The target was a ClbS/DfsB family four-helix bundle protein from Bacillota.

Target sequence: MARPTTKQDLIQTANETYFKLIQMIDTMHEDLLNKPFSFSVEKEKGAHWARDKNVRDVIAHLYEWHQLLIHWIESNQKGEDKPFLLDGYNWKNYGSMNQMFWEKHQSTSLDDALSNLKNTHLHIMNCVEDFSNDALFSKGVFSWTKGSTLGSYIVSSTSSHYEWAYKKIKKHVKSNQT

Starting minibinder sequence: MSRREVIAFYLSLPRSDRKRLIEILRAVRATGYSDDDAIDYMRRAFADSSELSRLSPSELISLIRFLLSRIEE

The two are predicted to dock like this:
Amino acid sequence: MARPTTKQDLIQTANETYFKLIQMIDTMHEDLLNKPFSFSVEKEKGAHWARDKNVRDVIAHLYEWHQLLIHWIESNQKGEDKPFLLDGYNWKNYGSMNQMFWEKHQSTSLDDALSNLKNTHLHIMNCVEDFSNDALFSKGVFSWTKGSTLGSYIVSSTSSHYEWAYKKIKKHVKSNQT
Amino acid sequence: MSRREVIAFYLSLPRSDRKRLIEILRAVRATGYSDDDAIDYMRRAFADSSELSRLSPSELISLIRFLLSRIEE
Repeated sequence: MARPTTKQDLIQTANETYFKLIQMIDTMHEDLLNKPFSFSVEKEKGAHWARDKNVRDVIAHLYEWHQLLIHWIESNQKGEDKPFLLDGYNWKNYGSMNQMFWEKHQSTSLDDALSNLKNTHLHIMNCVEDFSNDALFSKGVFSWTKGSTLGSYIVSSTSSHYEWAYKKIKKHVKSNQT
Repeated sequence: MSRREVIAFYLSLPRSDRKRLIEILRAVRATGYSDDDAIDYMRRAFADSSELSRLSPSELISLIRFLLSRIEE
């Protein structure tokens, strides 16, 4: 699916990719939902293949990036001039931040992870409604988005991230067929 | 119902109802129910659901058709 470049497409694509992810989870047998990933990751690129051990880990990861986004928007709307990533992290070392998120959720149930994700998805959609199309997708509207747009940050934590999650969980589903 | 309305409706349901709906839709696909038979089956299966009970026959058919097109085997 093409990356959204308008407010209408952002909202539509975020809800459609969220629906696709949730519907896949709804159709999975409970045994499979709770089963650790068994597919080989030795040849896979990206640290997330070694990090995420089950469906809950994937869902909790999405939730944590929603929280980063929400905090970042709300802080900067108050004039606090905050960076997107947590203190001590940057775009070169954020893998350690992701590992901390993973460790944080080892006691979180899948049901709680799904409930948390639902709440932050809805929060983000309500937040998006308060911005105009130009505020979301025109360059230079907000100093805190640097050389990007607010819409692009939101897409990265919603539809793009939901597609990543869908593909990973689908691999789990496929590896447990036949 | 529009595509957006169907998605919003599905996501508003409790997860237990969404799972029941998936099972019923698979049965509808496997059996090849007519639209009228599918509506009748849905009405009986979800008589206890306030959300699904409020849908008109045409809304139920929109829901059934959209979700069937999205459910893979």

All structures and outcomes here were predicted by computation, and none was measured.

## Candidate 1

After K19R and R26K, the modelled interface was plausibly as stable as before. In the binder's second helix, K19 had formed a salt bridge with target E30. Arginine kept that bridge, lay against target D26 and hydrogen-bonded to the backbone of target I25, D26 and M28. Binder position 26 only grazed target T27 with either side chain. The added contacts brought no evident gain, and the starting design remained the incumbent.

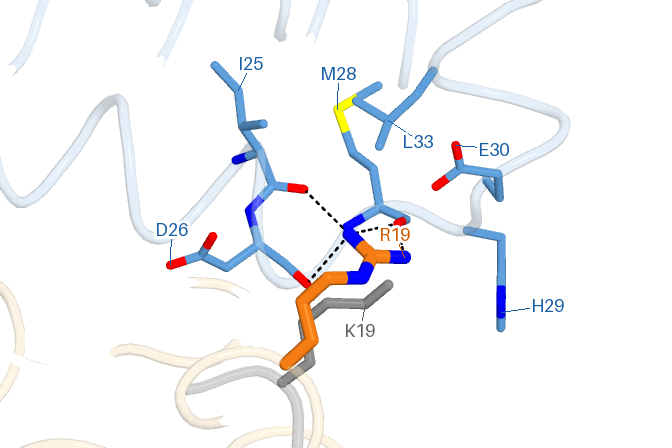
K19R beside target I25, D26, M28 and E30, with the old side chain in gray, the new one in orange and target residues in blue. The close-ups each come from a single predicted structure, whose polar contacts are dashed; the text goes by what most predictions agree on, which may be fewer bonds.

## Candidate 2

It seemed that R15I and R70M left predicted affinity lower. Binder R15, in the second helix, had formed salt bridges with target D26, E30 and D111 while resting on target L114. Binder R70, in the fifth helix, had leaned on target F19. The candidate could not be placed reliably and was dropped. Isoleucine cannot pair with an acidic cluster, a likely cost, though R70M may have contributed.

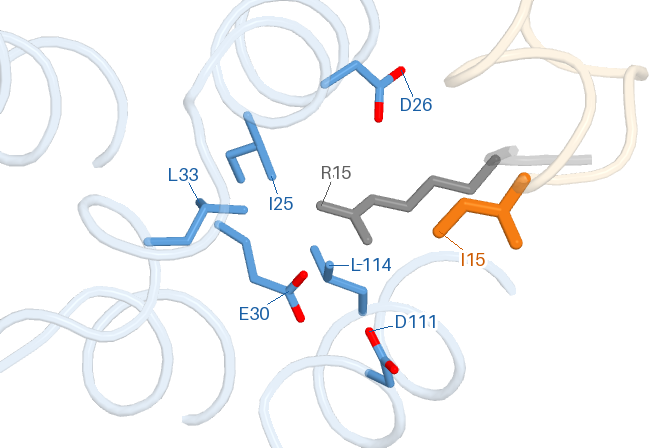
R15I near target D26, E30, D111 and L114.

## Candidate 3

As a result of R15E and R70V, computed affinity decreased. The binding arrangement was uncertain, so no new contacts could be read. Glutamate would bring a negative charge to the target acids that binder R15 had paired with, and valine might fall short of target F19. Either could have hurt, and neither was kept.

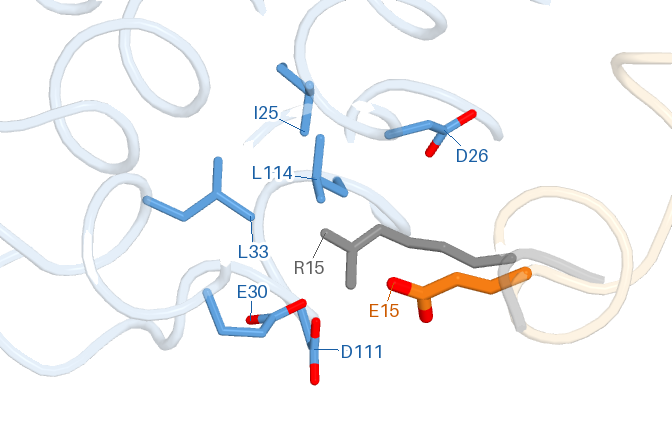
R15E, laid onto the earlier design's pose, near target D26, E30, D111 and L114.

## Candidate 4

With R18K and F66A, the predicted interface was plausibly less stable. Binder R18, in the second helix, had lain against target D26 and formed a salt bridge with it, while binder F66, in the fifth, had covered part of target F19. No dependable complex emerged. Lysine keeps the charge but has less reach, and alanine gives up the aromatic ring, so both were suspects. The incumbent stayed.

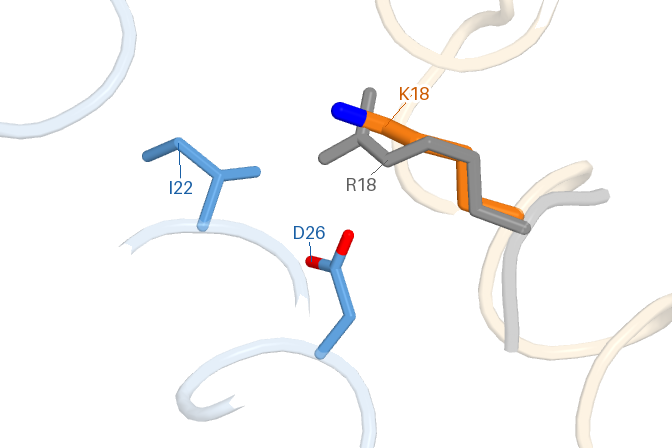
R18K near target I22 and D26.

## Candidate 5

R4E and E73Q appeared to leave predicted affinity higher. In the binder's first helix, R4 had only brushed target Q8. Glutamate hydrogen-bonded to target Q12, although it also sat near the like charge of target E16. The binder's terminal residue 73 made no lasting contact in either form. The new hydrogen bond may have outweighed the repulsion, but the replacements were not tested separately. Both entered the incumbent.

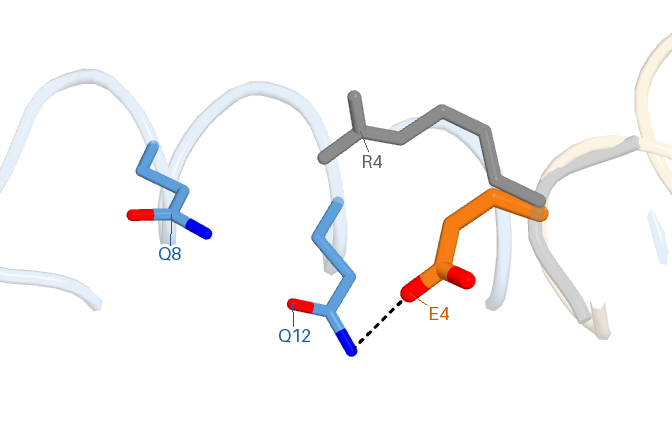
R4E near target Q8 and Q12.

## Candidate 6

Following R3K and K19R, computed affinity held. Lysine at position 3, in the binder's first helix, preserved the salt bridge with target E16. Binder R19 again kept the bridge to target E30 and added contacts with target D26 and the surrounding backbone. Either positive side chain seemed adequate at these positions, and the incumbent was unchanged.

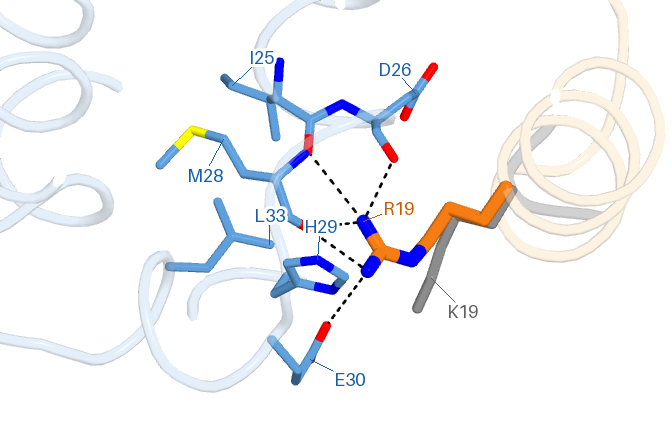
K19R near target I25, D26, M28 and E30.

## Candidate 7

The modelled interface after R44E was plausibly more stable. This position, in the binder's third helix, had no persistent contact with the target before or after, so the contacts did not explain the gain. An effect on the binder's own fold or overall charge was possible. R44E was carried forward.

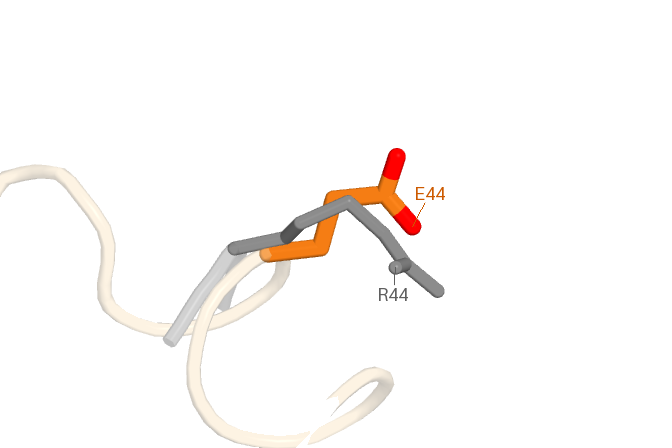
R44E, with no target residue close enough to be drawn.

## Candidate 8

It seemed that I7V and R15F left predicted affinity lower. In the binder's first helix, I7 had touched target E16 and F19, whereas valine reached only F19. Binder F15 nestled against target I25, D26, L33, D111 and L114, but the arginine's salt bridges were gone.

Elsewhere, binder R3 lost its bridge to target E16. The backbone hydrogen bond to target K118 moved from binder L11 to S12, and binder R18 no longer sat near that lysine's like charge. Nonpolar packing probably could not substitute for charge pairing at position 15, although I7V clouded that reading. Neither replacement was retained.

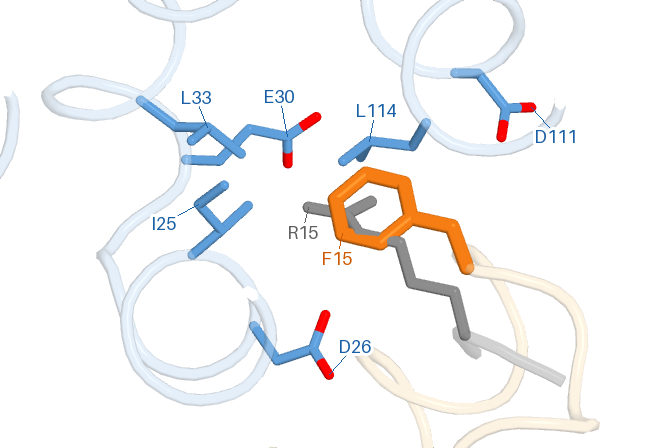
R15F among target I25, D26, E30, L33, D111 and L114.

## Candidate 9

As a result of K19E and L67I, predicted affinity fell sharply, and the binder's placement became uncertain. Glutamate at binder position 19 would face target E30 with a like charge where lysine had formed a salt bridge. In the binder's fifth helix, L67 had rested on target F19, and isoleucine might fit differently. Charge reversal was the likelier cause, though it was not isolated. The incumbent stood.

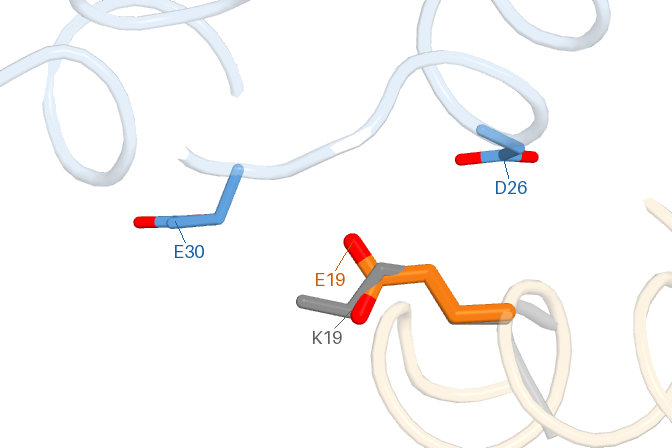
K19E near target D26 and E30.

## Candidate 10

After Y10W, S12T and L13E, the modelled interface was plausibly far less stable. Binder Y10, in the first helix, had lain across target F19 and Q23 and hydrogen-bonded to target D26. Binder S12 and the adjoining loop residue L13 had only skimmed target K118. No trustworthy arrangement was found. Tryptophan is bulkier than tyrosine and lacks its hydroxyl, which may have spoiled the fit, but the other replacements could not be cleared. All were discarded.

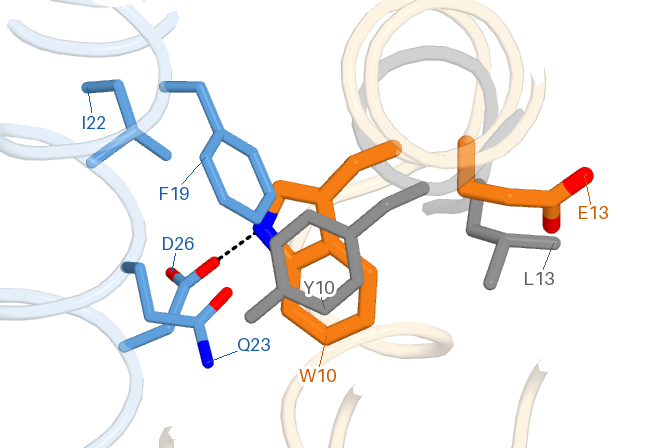
Y10W and L13E, shown with target F19, I22, Q23 and D26.

## Candidate 11

I7Y and I71Y appeared to leave predicted affinity much lower. Binder I7 had fitted against target E16 and F19, while I71, in the binder's terminal loop, had scarcely reached target Q23. The candidate had no reliable docking position and was set aside. A tyrosine ring may have been too large at position 7, although I71Y could also have mattered.

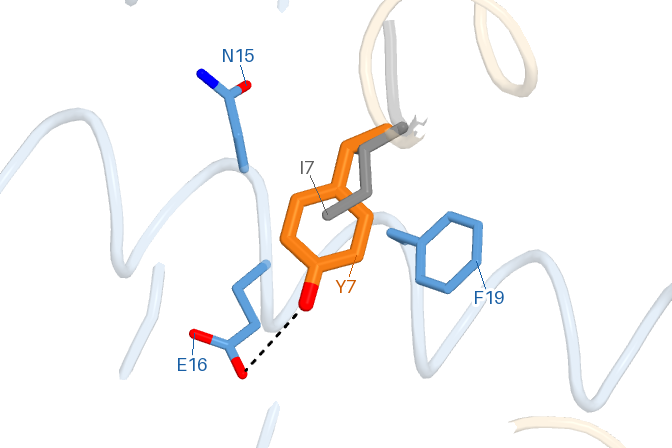
I7Y near target N15, E16 and F19.

## Candidate 12

As a result of R26K, S49V and L67N, computed affinity increased greatly. Binder position 67 exchanged leucine's packing on target F19 for an asparagine hydrogen bond to target Q23. In the incumbent, binder R26 had hydrogen-bonded to the backbone of target T27, a residue that lysine merely grazed. Binder loop position 49 had no lasting contact either way, and the backbone hydrogen bond from binder L11 to target K118 disappeared.

Pairing amides at the edge of the F19 patch was a reasonable explanation, but no variant isolated L67N. All three replacements joined the incumbent.

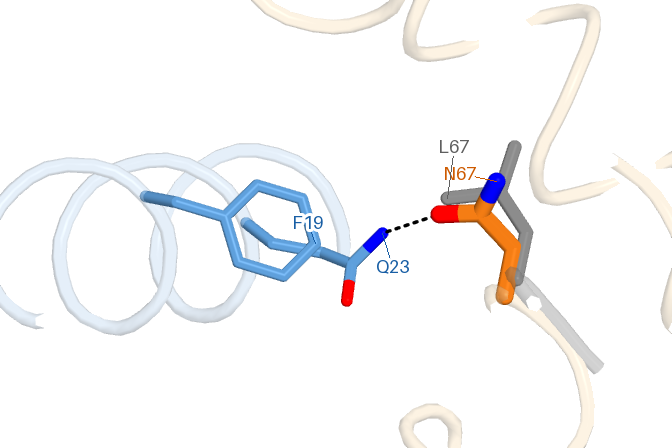
L67N near target F19 and Q23.

## Candidate 13

With K19A and F66T, the predicted interface was plausibly much less stable. Binder K19 had lain against target D26 and paired with target E30, and binder F66 had rested on target F19. The new complex was too uncertain to inspect. Alanine removes the charge and threonine the ring, so both the acidic and the aromatic patch probably lost support. The candidate was dropped.

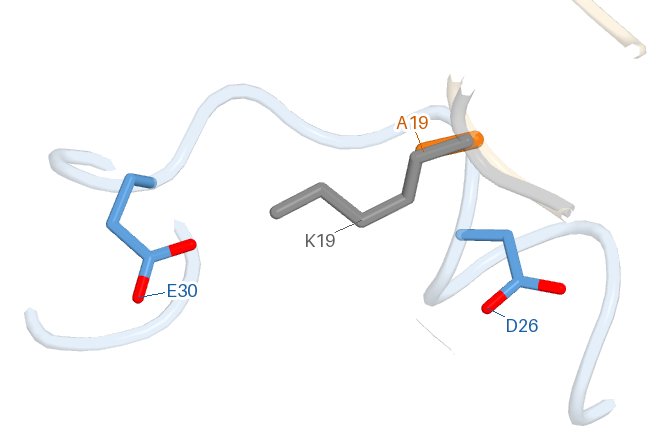
K19A near target D26 and E30.

## Candidate 14

It seemed that R3K and R70Q left predicted affinity higher. Binder K3 kept the salt bridge with target E16 and now also packed against that residue. Binder Q70 leaned on target F19 as arginine had, suggesting that this contact needed no charge. R3K had brought no gain alongside K19R, which hinted at a role for R70Q, but that was in a different background. Both were carried forward.

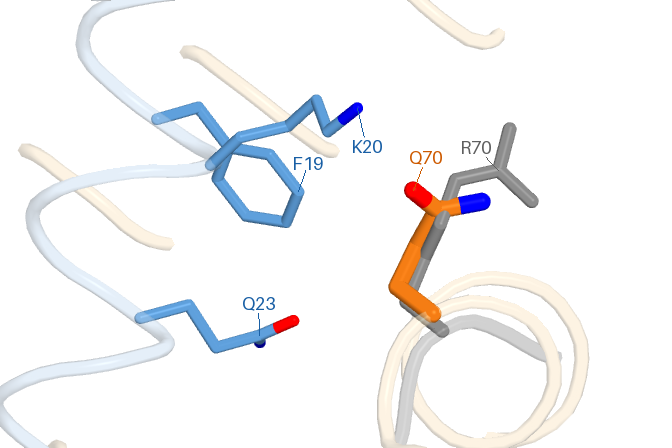
R70Q near target F19, K20 and Q23.

## Candidate 15

Following I22V, computed affinity held. In the binder's second helix, isoleucine had touched target D26 and T27. The shorter valine reached only T27, while binder I71 settled against target Q23. The position apparently tolerated a little trimming, but the incumbent kept its isoleucine.

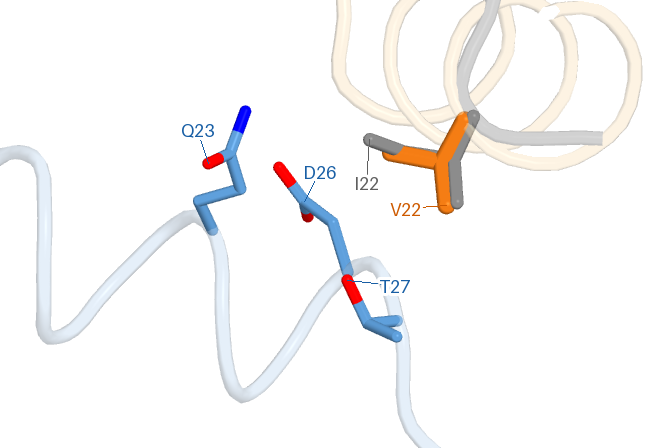
I22V near target Q23, D26 and T27.

## Candidate 16

After R18K and K26A, the modelled interface was plausibly far less stable. Binder K18 still lay against target D26 but lacked arginine's salt bridge, and it was no longer near the like charge of target K118. Binder A26 lost the faint contact with target T27, and binder K19 ceased packing on target D26. Both candidates containing R18K had fared worse, suggesting that arginine's geometry mattered, though each carried a second replacement. The incumbent was retained.

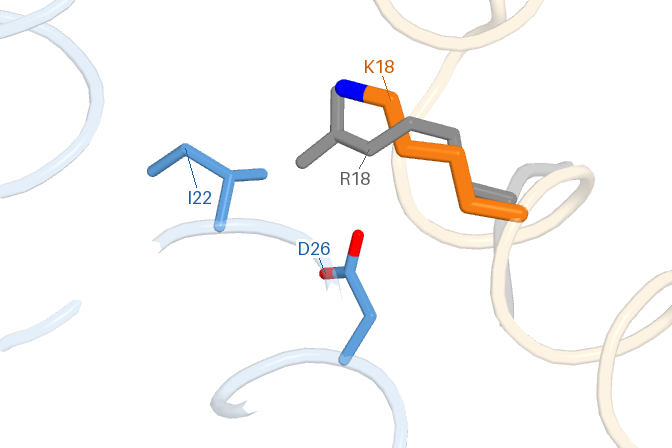
R18K beside target I22 and D26.

## Final design

The best design was candidate 14, carrying R3K, R4E, R26K, R44E, S49V, L67N, R70Q and E73Q. It was predicted to bind far better than the start, with a confidently modelled interface.

Final sequence: MSKEEVIAFYLSLPRSDRKRLIEILKAVRATGYSDDDAIDYMREAFADVSELSRLSPSELISLIRFNLSQIEQ

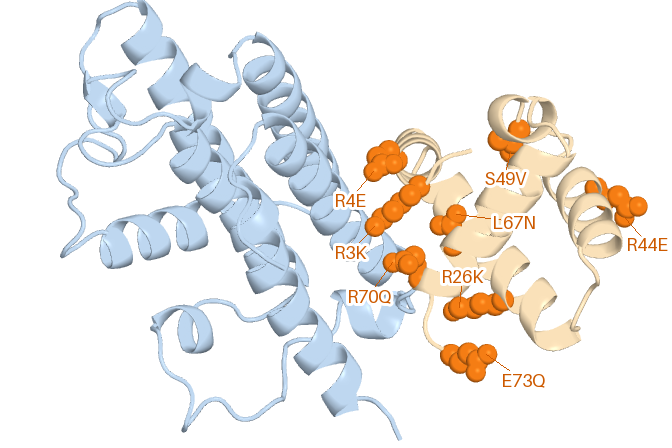
The final complex, with the target in pale blue, the binder in pale orange and the side chains that differ from the start as orange spheres.

## What the predictions favored

The predictions favored nonpolar cover for target F19, supplied by binder I7, Y10, L11 and F66, with Q70 alongside. Binder L11 also reached target Y18 and I22, and the binder's Y10 hydrogen-bonded to target D26. Next to this patch, target D26, E30 and D111 called for positive side chains: arginine at binder positions 15 and 18, and lysine or arginine at 19.

Around the edges, the best design paired binder K3 with target E16 and binder E72 with target K170. It also had hydrogen bonds from binder E4 to target Q12 and from binder N67 to target Q23. Isoleucine or valine served at binder position 22, against target T27.

The predictions disfavored candidates that removed or reversed the charge at binder positions 15 or 19, put lysine at 18, shrank F66, or placed larger rings at 7 or 10. Those replacements all came with others, so their individual costs remained inferences.